The target was a LytR/AlgR family response regulator transcription factor from Enterococcus cecorum.

Target sequence: MDEFVYFKVDDRYIEVHLVNKKDNFLILSRIKDLEQKFVELPFIRCHKSYIISLIQSEKITVTSASLSNQETIPVGRRFYPKL

Starting nanobody, numbered sequentially along the chain: QVQLVESGGGLVQAGGSLRLSCAVSGRDIRILYGGWFRQAPGKEREFVATIRVSSGSTLYADSVKGRFTISRDTAKNMVFLQMNSLKIEDTALYYCAVLVYQYNYDEGENEYRNYWGQGTQVTVSS

Predicted structure:
């Protein structure tokens, strides 16, 4: 569970980004379907093209999320986390 | 500034129980998710449990399901881990992590921020 950092739309695939970048892989899925599978899990869709791990998030603002792997992910205004 | 203090670790015989506590201090904060993680010597840190504070929804690692219970006290900003039926394999340094909604005075805006504790040692002996 804490091995996942974020998921990114790549055409018809989802890029799966892991803590160990060498193990990154692709899956054939729609981001909405993946979001539904993560209901009640510590992940949130923050952008039309991204789902991020709350475990691997350091800071989330209305415009961006900073992750533990030092990447910055855009946050869409319609997707700013609802809590 | 937000601080986490874990407590409740110690030495316990196999089959025994411990209750870990994580107290989160800070003005005008709200905890959204709490979680426990652990790391044994020579091993990678592993997920143990999380709780969504608003709903009480929980998730457990398979290795602890049925033996460990995560809970929270929203009014006191605390997260707990009740560990029952402890095994030698549960020996590790246990970390609390919380996602906190807070006001960032330097940026003049609210934000969600993840904080980690320093860990509390749990040692299970035969």
């Amino acid at each position: 569970m804490d091995e996942f950092v974020y998921f990114k739309v790549d055409d018809r695939y989802i890029e799966v980004h892991l803590v160990n970048k060498k193990d990154n892989f692709l899956i054939l899925s729609r981001i909405k379907d993946l979001e539904q599978k993560f209901v009640e899990l510590p992940f949130i869709r923050c952008h039309k093209s991204y789902i991020i791990s709350l475990i691997q998030s350091e800071k989330i603002t209305v415009t961006s999320a900073s992750l533990s792997n030092q990447e910055t992910i855009p946050v869409g205004r319609r997707f700013y986390p609802k809590l | 500034q937000v601080q986490l203090v874990e407590s409740g670790g110690g030495l316990v015989q196999a089959g025994g129980s411990l209750r870990l506590s994580c107290a989160v201090s800070g003005r005008d904060i709200r905890i959204l998710y709490g979680g426990w993680f652990r790391q044994a010597p020579g091993k990678e840190r592993e997920f143990v449990a999380t709780i969504r504070v608003s709903s009480g929804s929980t998730l457990y690692a398979d290795s602890v399901k049925g033996r460990f219970t995560i809970s929270r006290d929203t009014a006191k900003n605390m997260v707990f881990l009740q560990m029952n039926s402890l095994k030698i394999e549960d020996t590790a340094l246990y970390y609390c992590a919380v996602l906190v909604y807070q006001y960032n005075y330097d940026e003049g805006e609210n934000e969600y921020r993840n904080y980690w504790g320093q860990g509390t040692q749990v040692t299970v002996s035969s």

Every structure and change in binding described here was computed, not measured.

## Design 1: Y112H

We began in the binder's CDR3 with Y112H. The tyrosine lay against the target's I60, Y80, P81 and L83, pairing backbones with I60 and hydrogen-bonding to the backbone of P81. Carrying Y112H, the nanobody was predicted to be a far weaker binder than the current lead, our starting sequence. It could not be placed reliably on the target. Histidine was perhaps too short and polar to replace tyrosine.

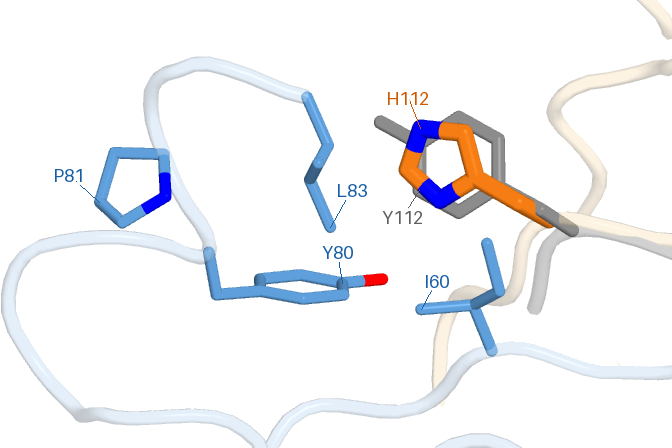
Y112H beside the target's I60, Y80, P81 and L83, with the old side chain gray, the new one orange and target residues blue. Here and below, any dashes link polar atoms that lie close in one sampled model; a bond that most other predictions lack is treated as absent in the text.

## Design 2: Y101E

Y101E changed a CDR3 tyrosine that only grazed the target's Y80. The binder bearing it was predicted to perform like the current lead, and was not kept. The glutamate made no lasting contact, while the binder's R113 settled against the target's K59. Apparently the ring had contributed little.

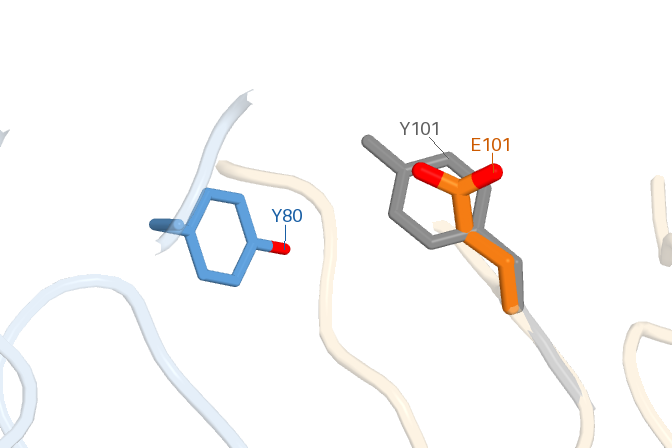
Y101E near the target's Y80.

## Design 3: R52P and N114D

Next came R52P in CDR2 and N114D in CDR3. The arginine had no persistent contact; the asparagine hydrogen-bonded to the backbone of the target's L54 and S57 and paired backbones with E58. With both made, the nanobody was expected to bind far worse, and no dependable complex emerged. Proline may have strained CDR2, or aspartate may have been repelled by backbone carbonyls and the target's E58; the pair could not tell us which.

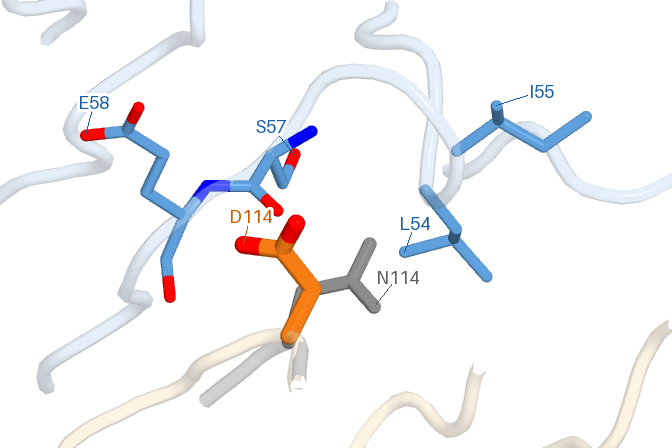
N114D, laid onto the earlier design's pose, with the target's L54, I55, S57 and E58.

## Design 4: G35W

G35W replaced a CDR1 glycine that had no regular contact with the target. Judged against the current lead, this variant's predicted hold was far firmer, and it became the lead. The tryptophan rested on the target's P42, L54 and I55. Its broad ring probably covered a hydrophobic patch that glycine had left unfilled.

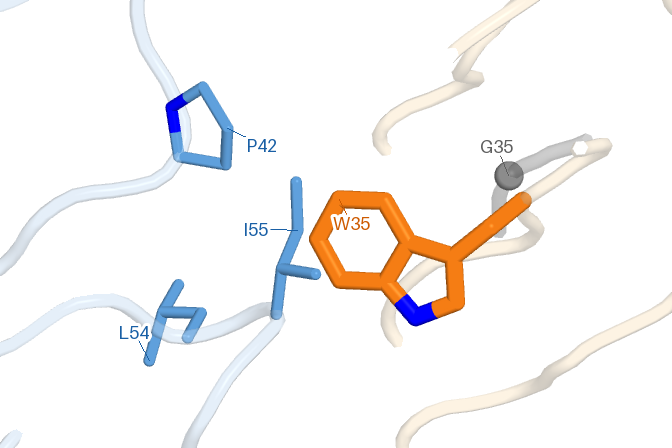
G35W with the target's P42, L54 and I55.

## Design 5: E111W

In CDR3, E111W replaced a glutamate lying along the target's K59. Carrying it, the nanobody was probably a weaker binder than the current lead, so the glutamate stayed. Tryptophan touched both K59 and T61 of the target. Losing a negative charge beside lysine may have cost something, but the contacts alone did not explain the drop.

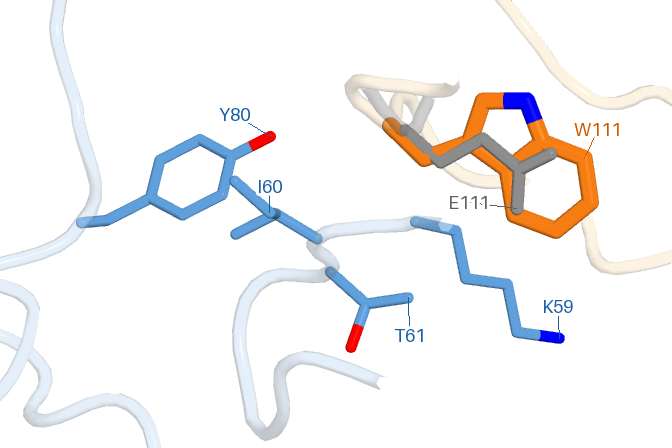
E111W with the target's K59, I60, T61 and Y80.

## Design 6: L32T

L32T altered a CDR1 leucine that leaned on the target's last residue, L83. The binder bearing it outperformed the current lead in the prediction and took its place. Threonine kept that contact, and the binder's Y33 now reached L83 too, although W35 lost touch with the target's P42. A compact, branched side chain may have let L83 nestle closer to CDR1.

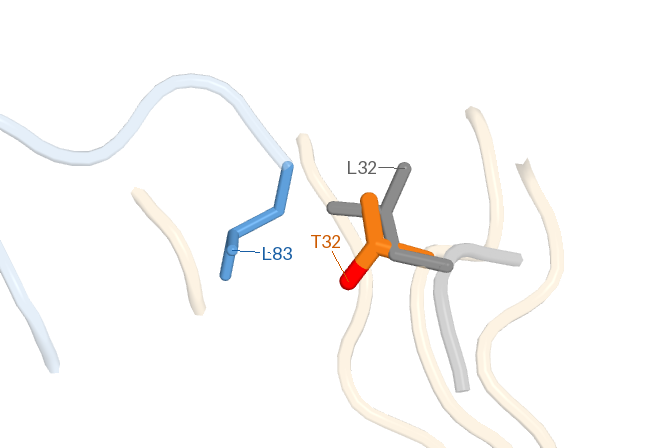
L32T beside the target's L83.

## Design 7: L99V and R113G

Here we had two CDR3 mutations, L99V and R113G. The leucine brushed the target's L54 and L83, and the arginine sat near the similarly charged K59. With these made, binding was expected to be far worse, and both were dropped. Valine brushed the same residues, glycine skimmed the target's E58, and the binder's W35 regained P42. Those small changes did not explain the loss, though glycine might have loosened the loop or valine left a gap.

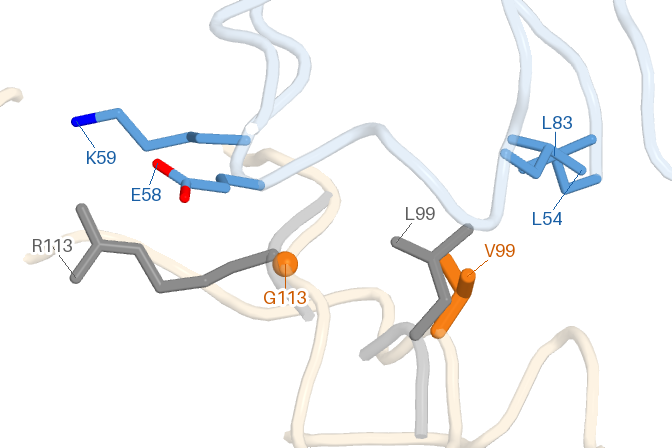
L99V and R113G with the target's L54, E58, K59 and L83.

## Design 8: R30G

R30G removed a CDR1 arginine that hydrogen-bonded to the backbone of the target's L83. Against the current lead, the modelled hold was neither firmer nor looser, and arginine stayed. Glycine made no lasting contact, but the binder's W35 met the target's P42, and its F47 formed a backbone hydrogen bond with the target's D2. The arginine's bond was either worth little or offset by these gains.

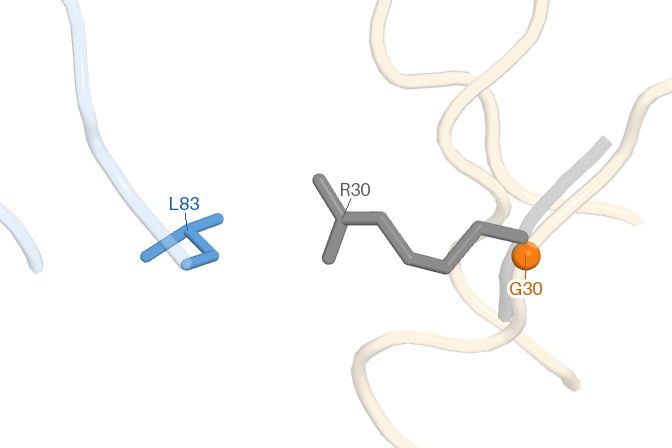
R30G near the target's L83.

## Design 9: Y112M

Y112M returned to the tyrosine seated among the target's I60, Y80, P81 and L83, which now hydrogen-bonded to the backbones of both P81 and L83. Carrying methionine, the nanobody was probably a much weaker binder, and the current lead stood. Methionine kept the backbone pairing and touched I60, Y80 and L83, but lost P81 and the tyrosine's other hydrogen bonds. New contacts from the binder's W35 to P42 and E109 to T61 did not compensate. Hydrophobic bulk alone seemed insufficient.

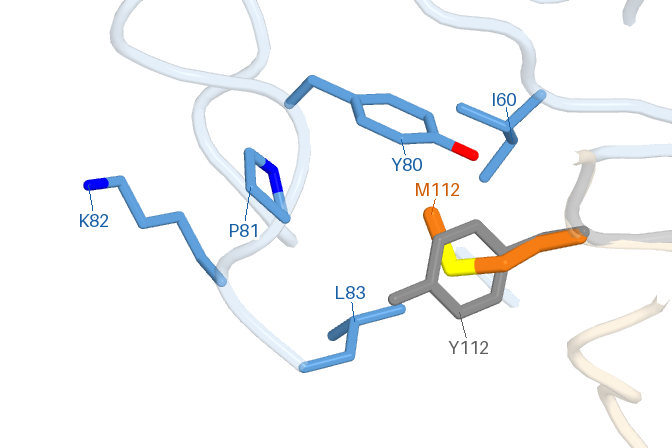
Y112M with the target's I60, Y80, P81, K82 and L83.

## Design 10: Y112V

Y112V put a short, branched residue in place of that same tyrosine, which bridged the target's I60 and final loop. The binder bearing it was computed to fall far short of the current lead, and was discarded. Valine retained only the backbone pairing with I60. The binder's L99 gained the target's L54, and E109 gained T61, but R30, T32 and Y33 all lost the target's L83. This suggested that tyrosine also held the target's tail where CDR1 could reach it.

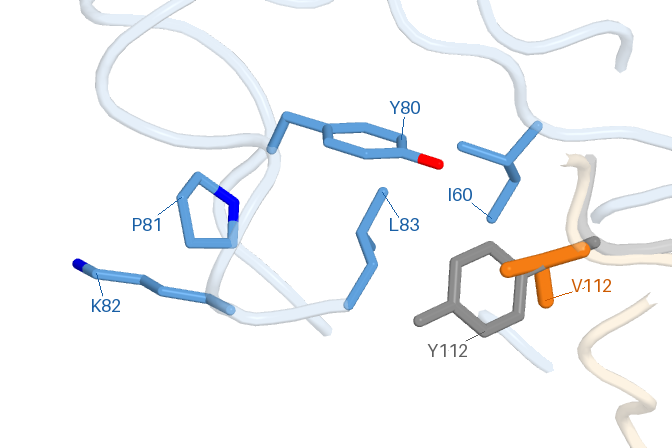
Y112V with the target's I60, Y80, P81, K82 and L83.

## Design 11: N110D and E111W

This design combined N110D with E111W in CDR3. The asparagine just reached the target's Y80, and the glutamate lay along K59. With both made, the nanobody was expected to bind better, and it became the current lead.

Aspartate sat against the target's Y80 and hydrogen-bonded to it, including through the backbone, while tryptophan covered K59 and T61. The binder's L99 also closed onto the target's L54, and R113 onto K59. Since E111W alone had fared worse, aspartate may have anchored the loop or replaced the lost charge. But N110D was never tried alone, and L32T had arrived in between, so the credit went to the pair.

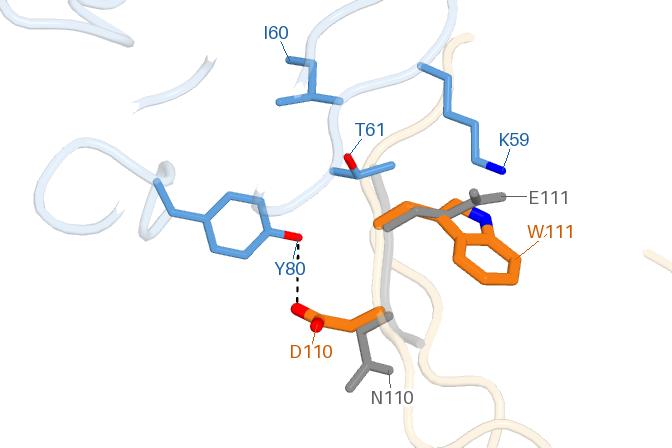
E111W and N110D with the target's K59, I60, T61 and Y80.

## Design 12: R52S

R52S shortened a CDR2 arginine now in glancing contact with the target's K82 and L83. Judged against the current lead, its predicted grip was about the same, and it was not adopted. Serine made no consistent contact, suggesting that the arginine added little at this edge.

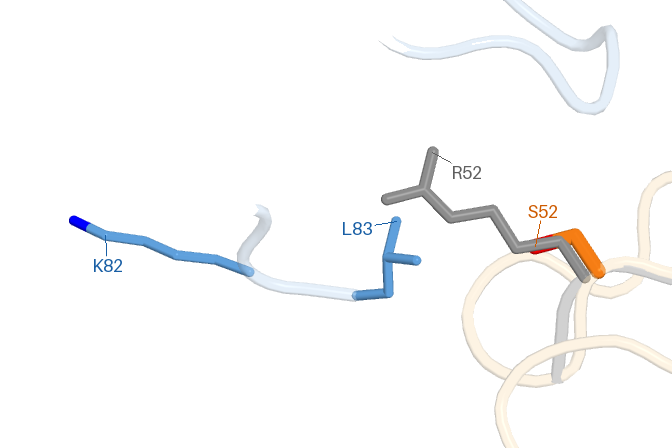
R52S near the target's K82 and L83.

## Design 13: N114F

N114F replaced the CDR3 asparagine that bonded to the backbones of the target's L54, S57 and E58. Carrying it, the nanobody was probably a weaker binder than the current lead, so it was set aside. Phenylalanine lost those bonds and landed on the target's P42, L54 and I55, and the pose shifted. The binder's Y33 lost P42 and L54, W35 traded I55 for the target's E40 and L41, and F37 picked up P42. The new ring seemed to compete for an occupied patch.

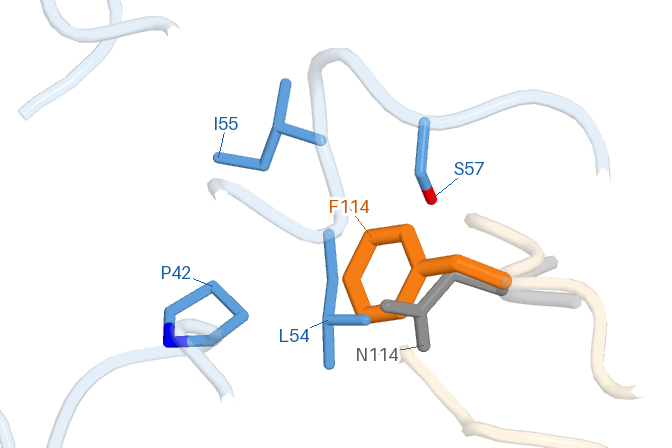
N114F, with the old binder laid onto the new pose, beside the target's P42, L54, I55 and S57.

## Design 14: T32N and W35G

In CDR1 we then had T32N with W35G. The threonine touched the target's L83, and the tryptophan covered P42, L54 and I55. The binder bearing both was predicted to underperform the current lead by a wide margin, and neither was kept. Glycine made no stable contact, and asparagine hydrogen-bonded to L83's backbone. The binder's R30 and Y33 lost L83, and F37 lost the target's D2. Removing tryptophan plausibly undid its earlier gain, but asparagine could also have contributed.

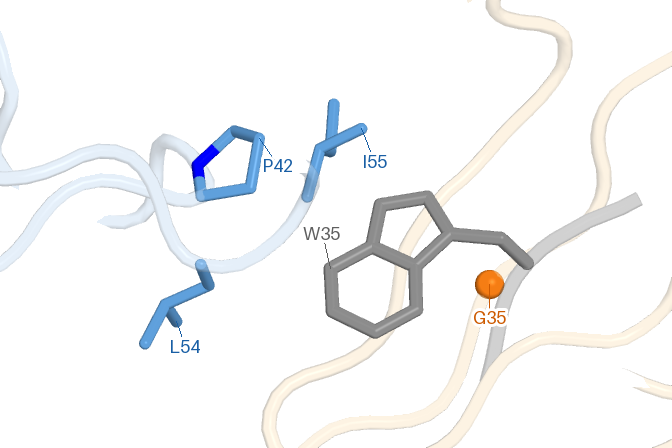
W35G with the target's P42, L54 and I55.

## Design 15: R30M and Y112L

R30M in CDR1 came with Y112L in CDR3. Both original residues hydrogen-bonded to the target's L83 backbone, and tyrosine also contacted I60, Y80 and P81. With these made, binding was expected to be much worse, leaving the current lead in place. Methionine found no steady partner. Leucine kept I60 and touched L83, but lost Y80, P81 and the bond to L83. The binder's Y33 and L99 lost L83 and L54, respectively, and D110 lost a hydrogen bond to Y80. Because R30G had been tolerated, Y112L was the likelier cause.

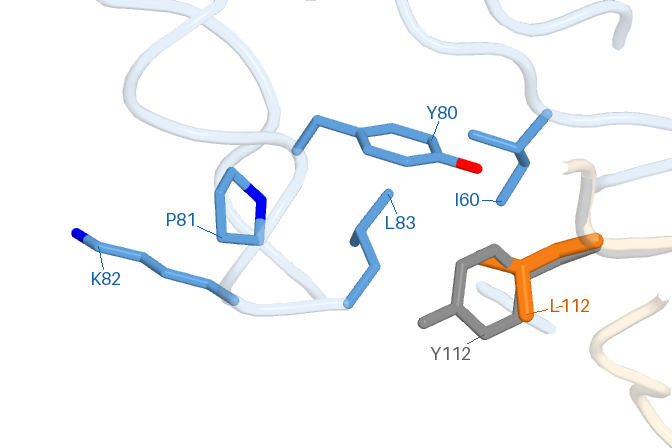
Y112L with the target's I60, Y80, P81, K82 and L83.

## Design 16: N114I

N114I revisited the asparagine bonded to the backbones of the target's L54, S57 and E58. Set against the current lead, the variant's computed hold was about equal, and asparagine stayed. Isoleucine preserved the backbone pairing with E58 and lay against I55 and E58. That packing may have repaid the lost hydrogen bonds without the crowding caused by phenylalanine.

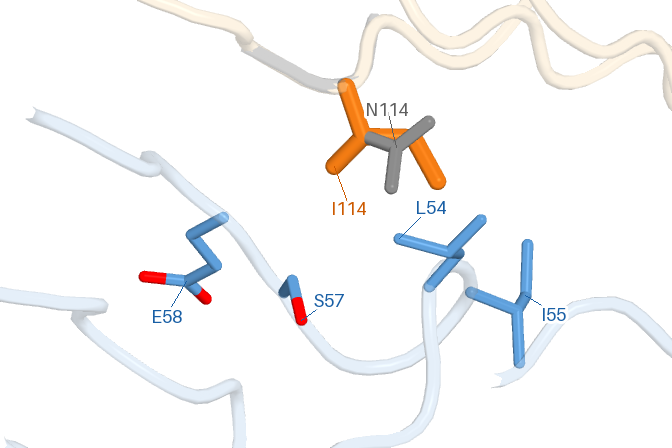
N114I with the target's L54, I55, S57 and E58.

## Design 17: L59I

L59I changed a CDR2 leucine resting on the target's L41. Carrying it, the nanobody was probably no different a binder from the current lead, which we kept. Isoleucine met L41 as well, so either branching pattern appeared to suit this hydrophobic contact.

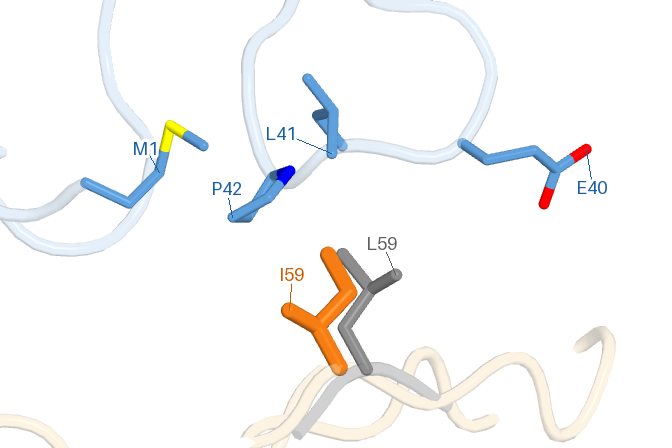
L59I with the target's M1, E40, L41 and P42.

## Design 18: T32N

T32N now came alone, replacing the CDR1 threonine against the target's L83. The binder bearing it was predicted to perform far below the current lead, and was dropped. Asparagine still touched L83 and hydrogen-bonded to its backbone, but the binder's R30 lost its own bond there. The binder's R113 and W116 also lost the target's K59 and I55, while F47 gained D2. The amide may have unsettled the wider fit; its new hydrogen bond offered no rescue.

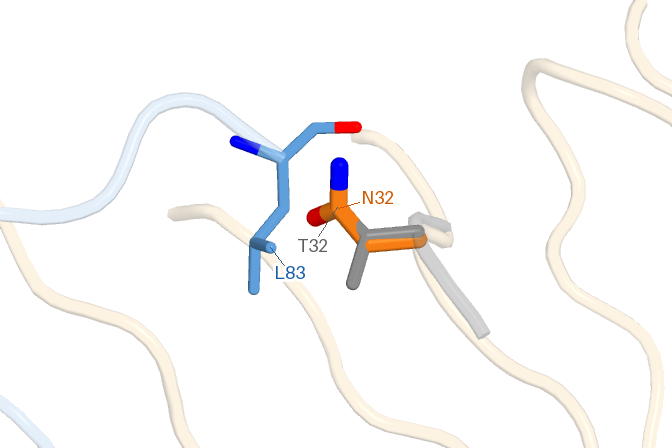
T32N beside the target's L83.

## Design 19: D110Y and Y112E

D110Y and Y112E both altered CDR3. The aspartate hydrogen-bonded to the target's Y80, and the tyrosine engaged I60, Y80, P81 and L83. With both made, the nanobody was expected to bind far worse than the current lead, and neither was retained. No trustworthy binding arrangement was found. A charge in the tyrosine's largely hydrophobic site was a plausible cause, though D110Y may have added to the damage.

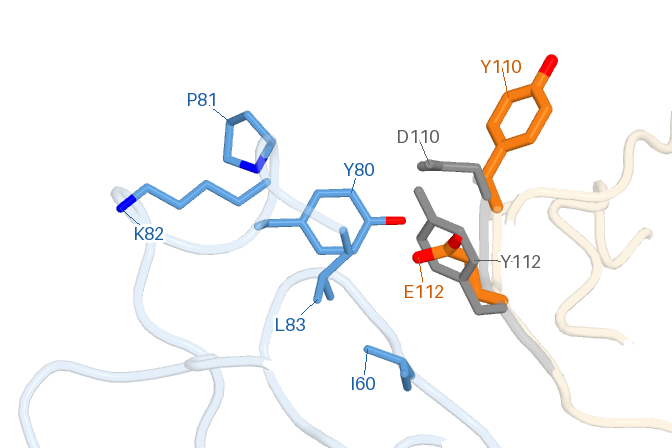
Y112E and D110Y with the target's I60, Y80, P81, K82 and L83.

## What the predictions favored

The best overall was design 11, carrying L32T, G35W, N110D and E111W. It had a confidently modelled interface and was predicted to bind far better than the starting nanobody.

Final sequence: QVQLVESGGGLVQAGGSLRLSCAVSGRDIRITYGWWFRQAPGKEREFVATIRVSSGSTLYADSVKGRFTISRDTAKNMVFLQMNSLKIEDTALYYCAVLVYQYNYDEGEDWYRNYWGQGTQVTVSS

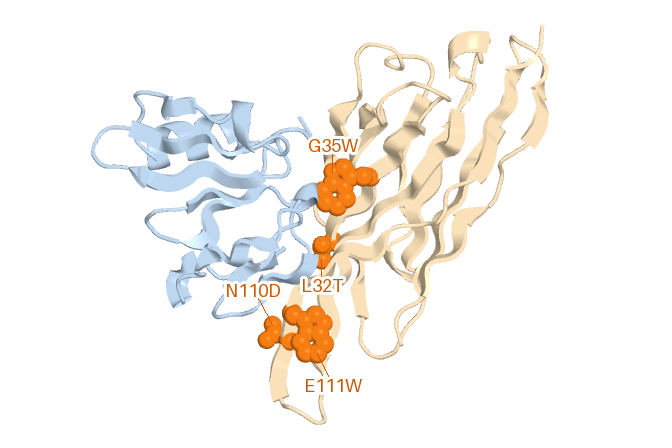
The final complex, with the target pale blue, the binder pale orange and the side chains that differ from the start as orange spheres.

The predictions favored tyrosine at binder position 112, with its ring among the target's I60, Y80, P81 and L83 and hydrogen bonds to the backbone of that final loop. Every design that replaced it fared far worse. They also favored a large aromatic, tryptophan, at binder position 35, covering the target's P42, L54 and I55 alongside the binder's Y33 and F37.

Beside the target's L83, compact threonine at binder position 32 was preferred to leucine or asparagine. The binder's D110 and W111 were favored together, meeting the target's Y80, K59 and T61. Binder position 114 accepted asparagine or isoleucine, both preserving the backbone pairing with the target's E58. Binder positions 30, 52, 59 and 101 tolerated the single mutations tried.

The predictions argued against replacing the binder's Y112, putting a bulky ring at 114 or asparagine at 32, and introducing W111 without D110. The pairs L99V with R113G and R52P with N114D were also disfavored. Above all, they favored covering the target's hydrophobic patch while leaving the CDR3 backbone pairing and its tyrosine anchor undisturbed.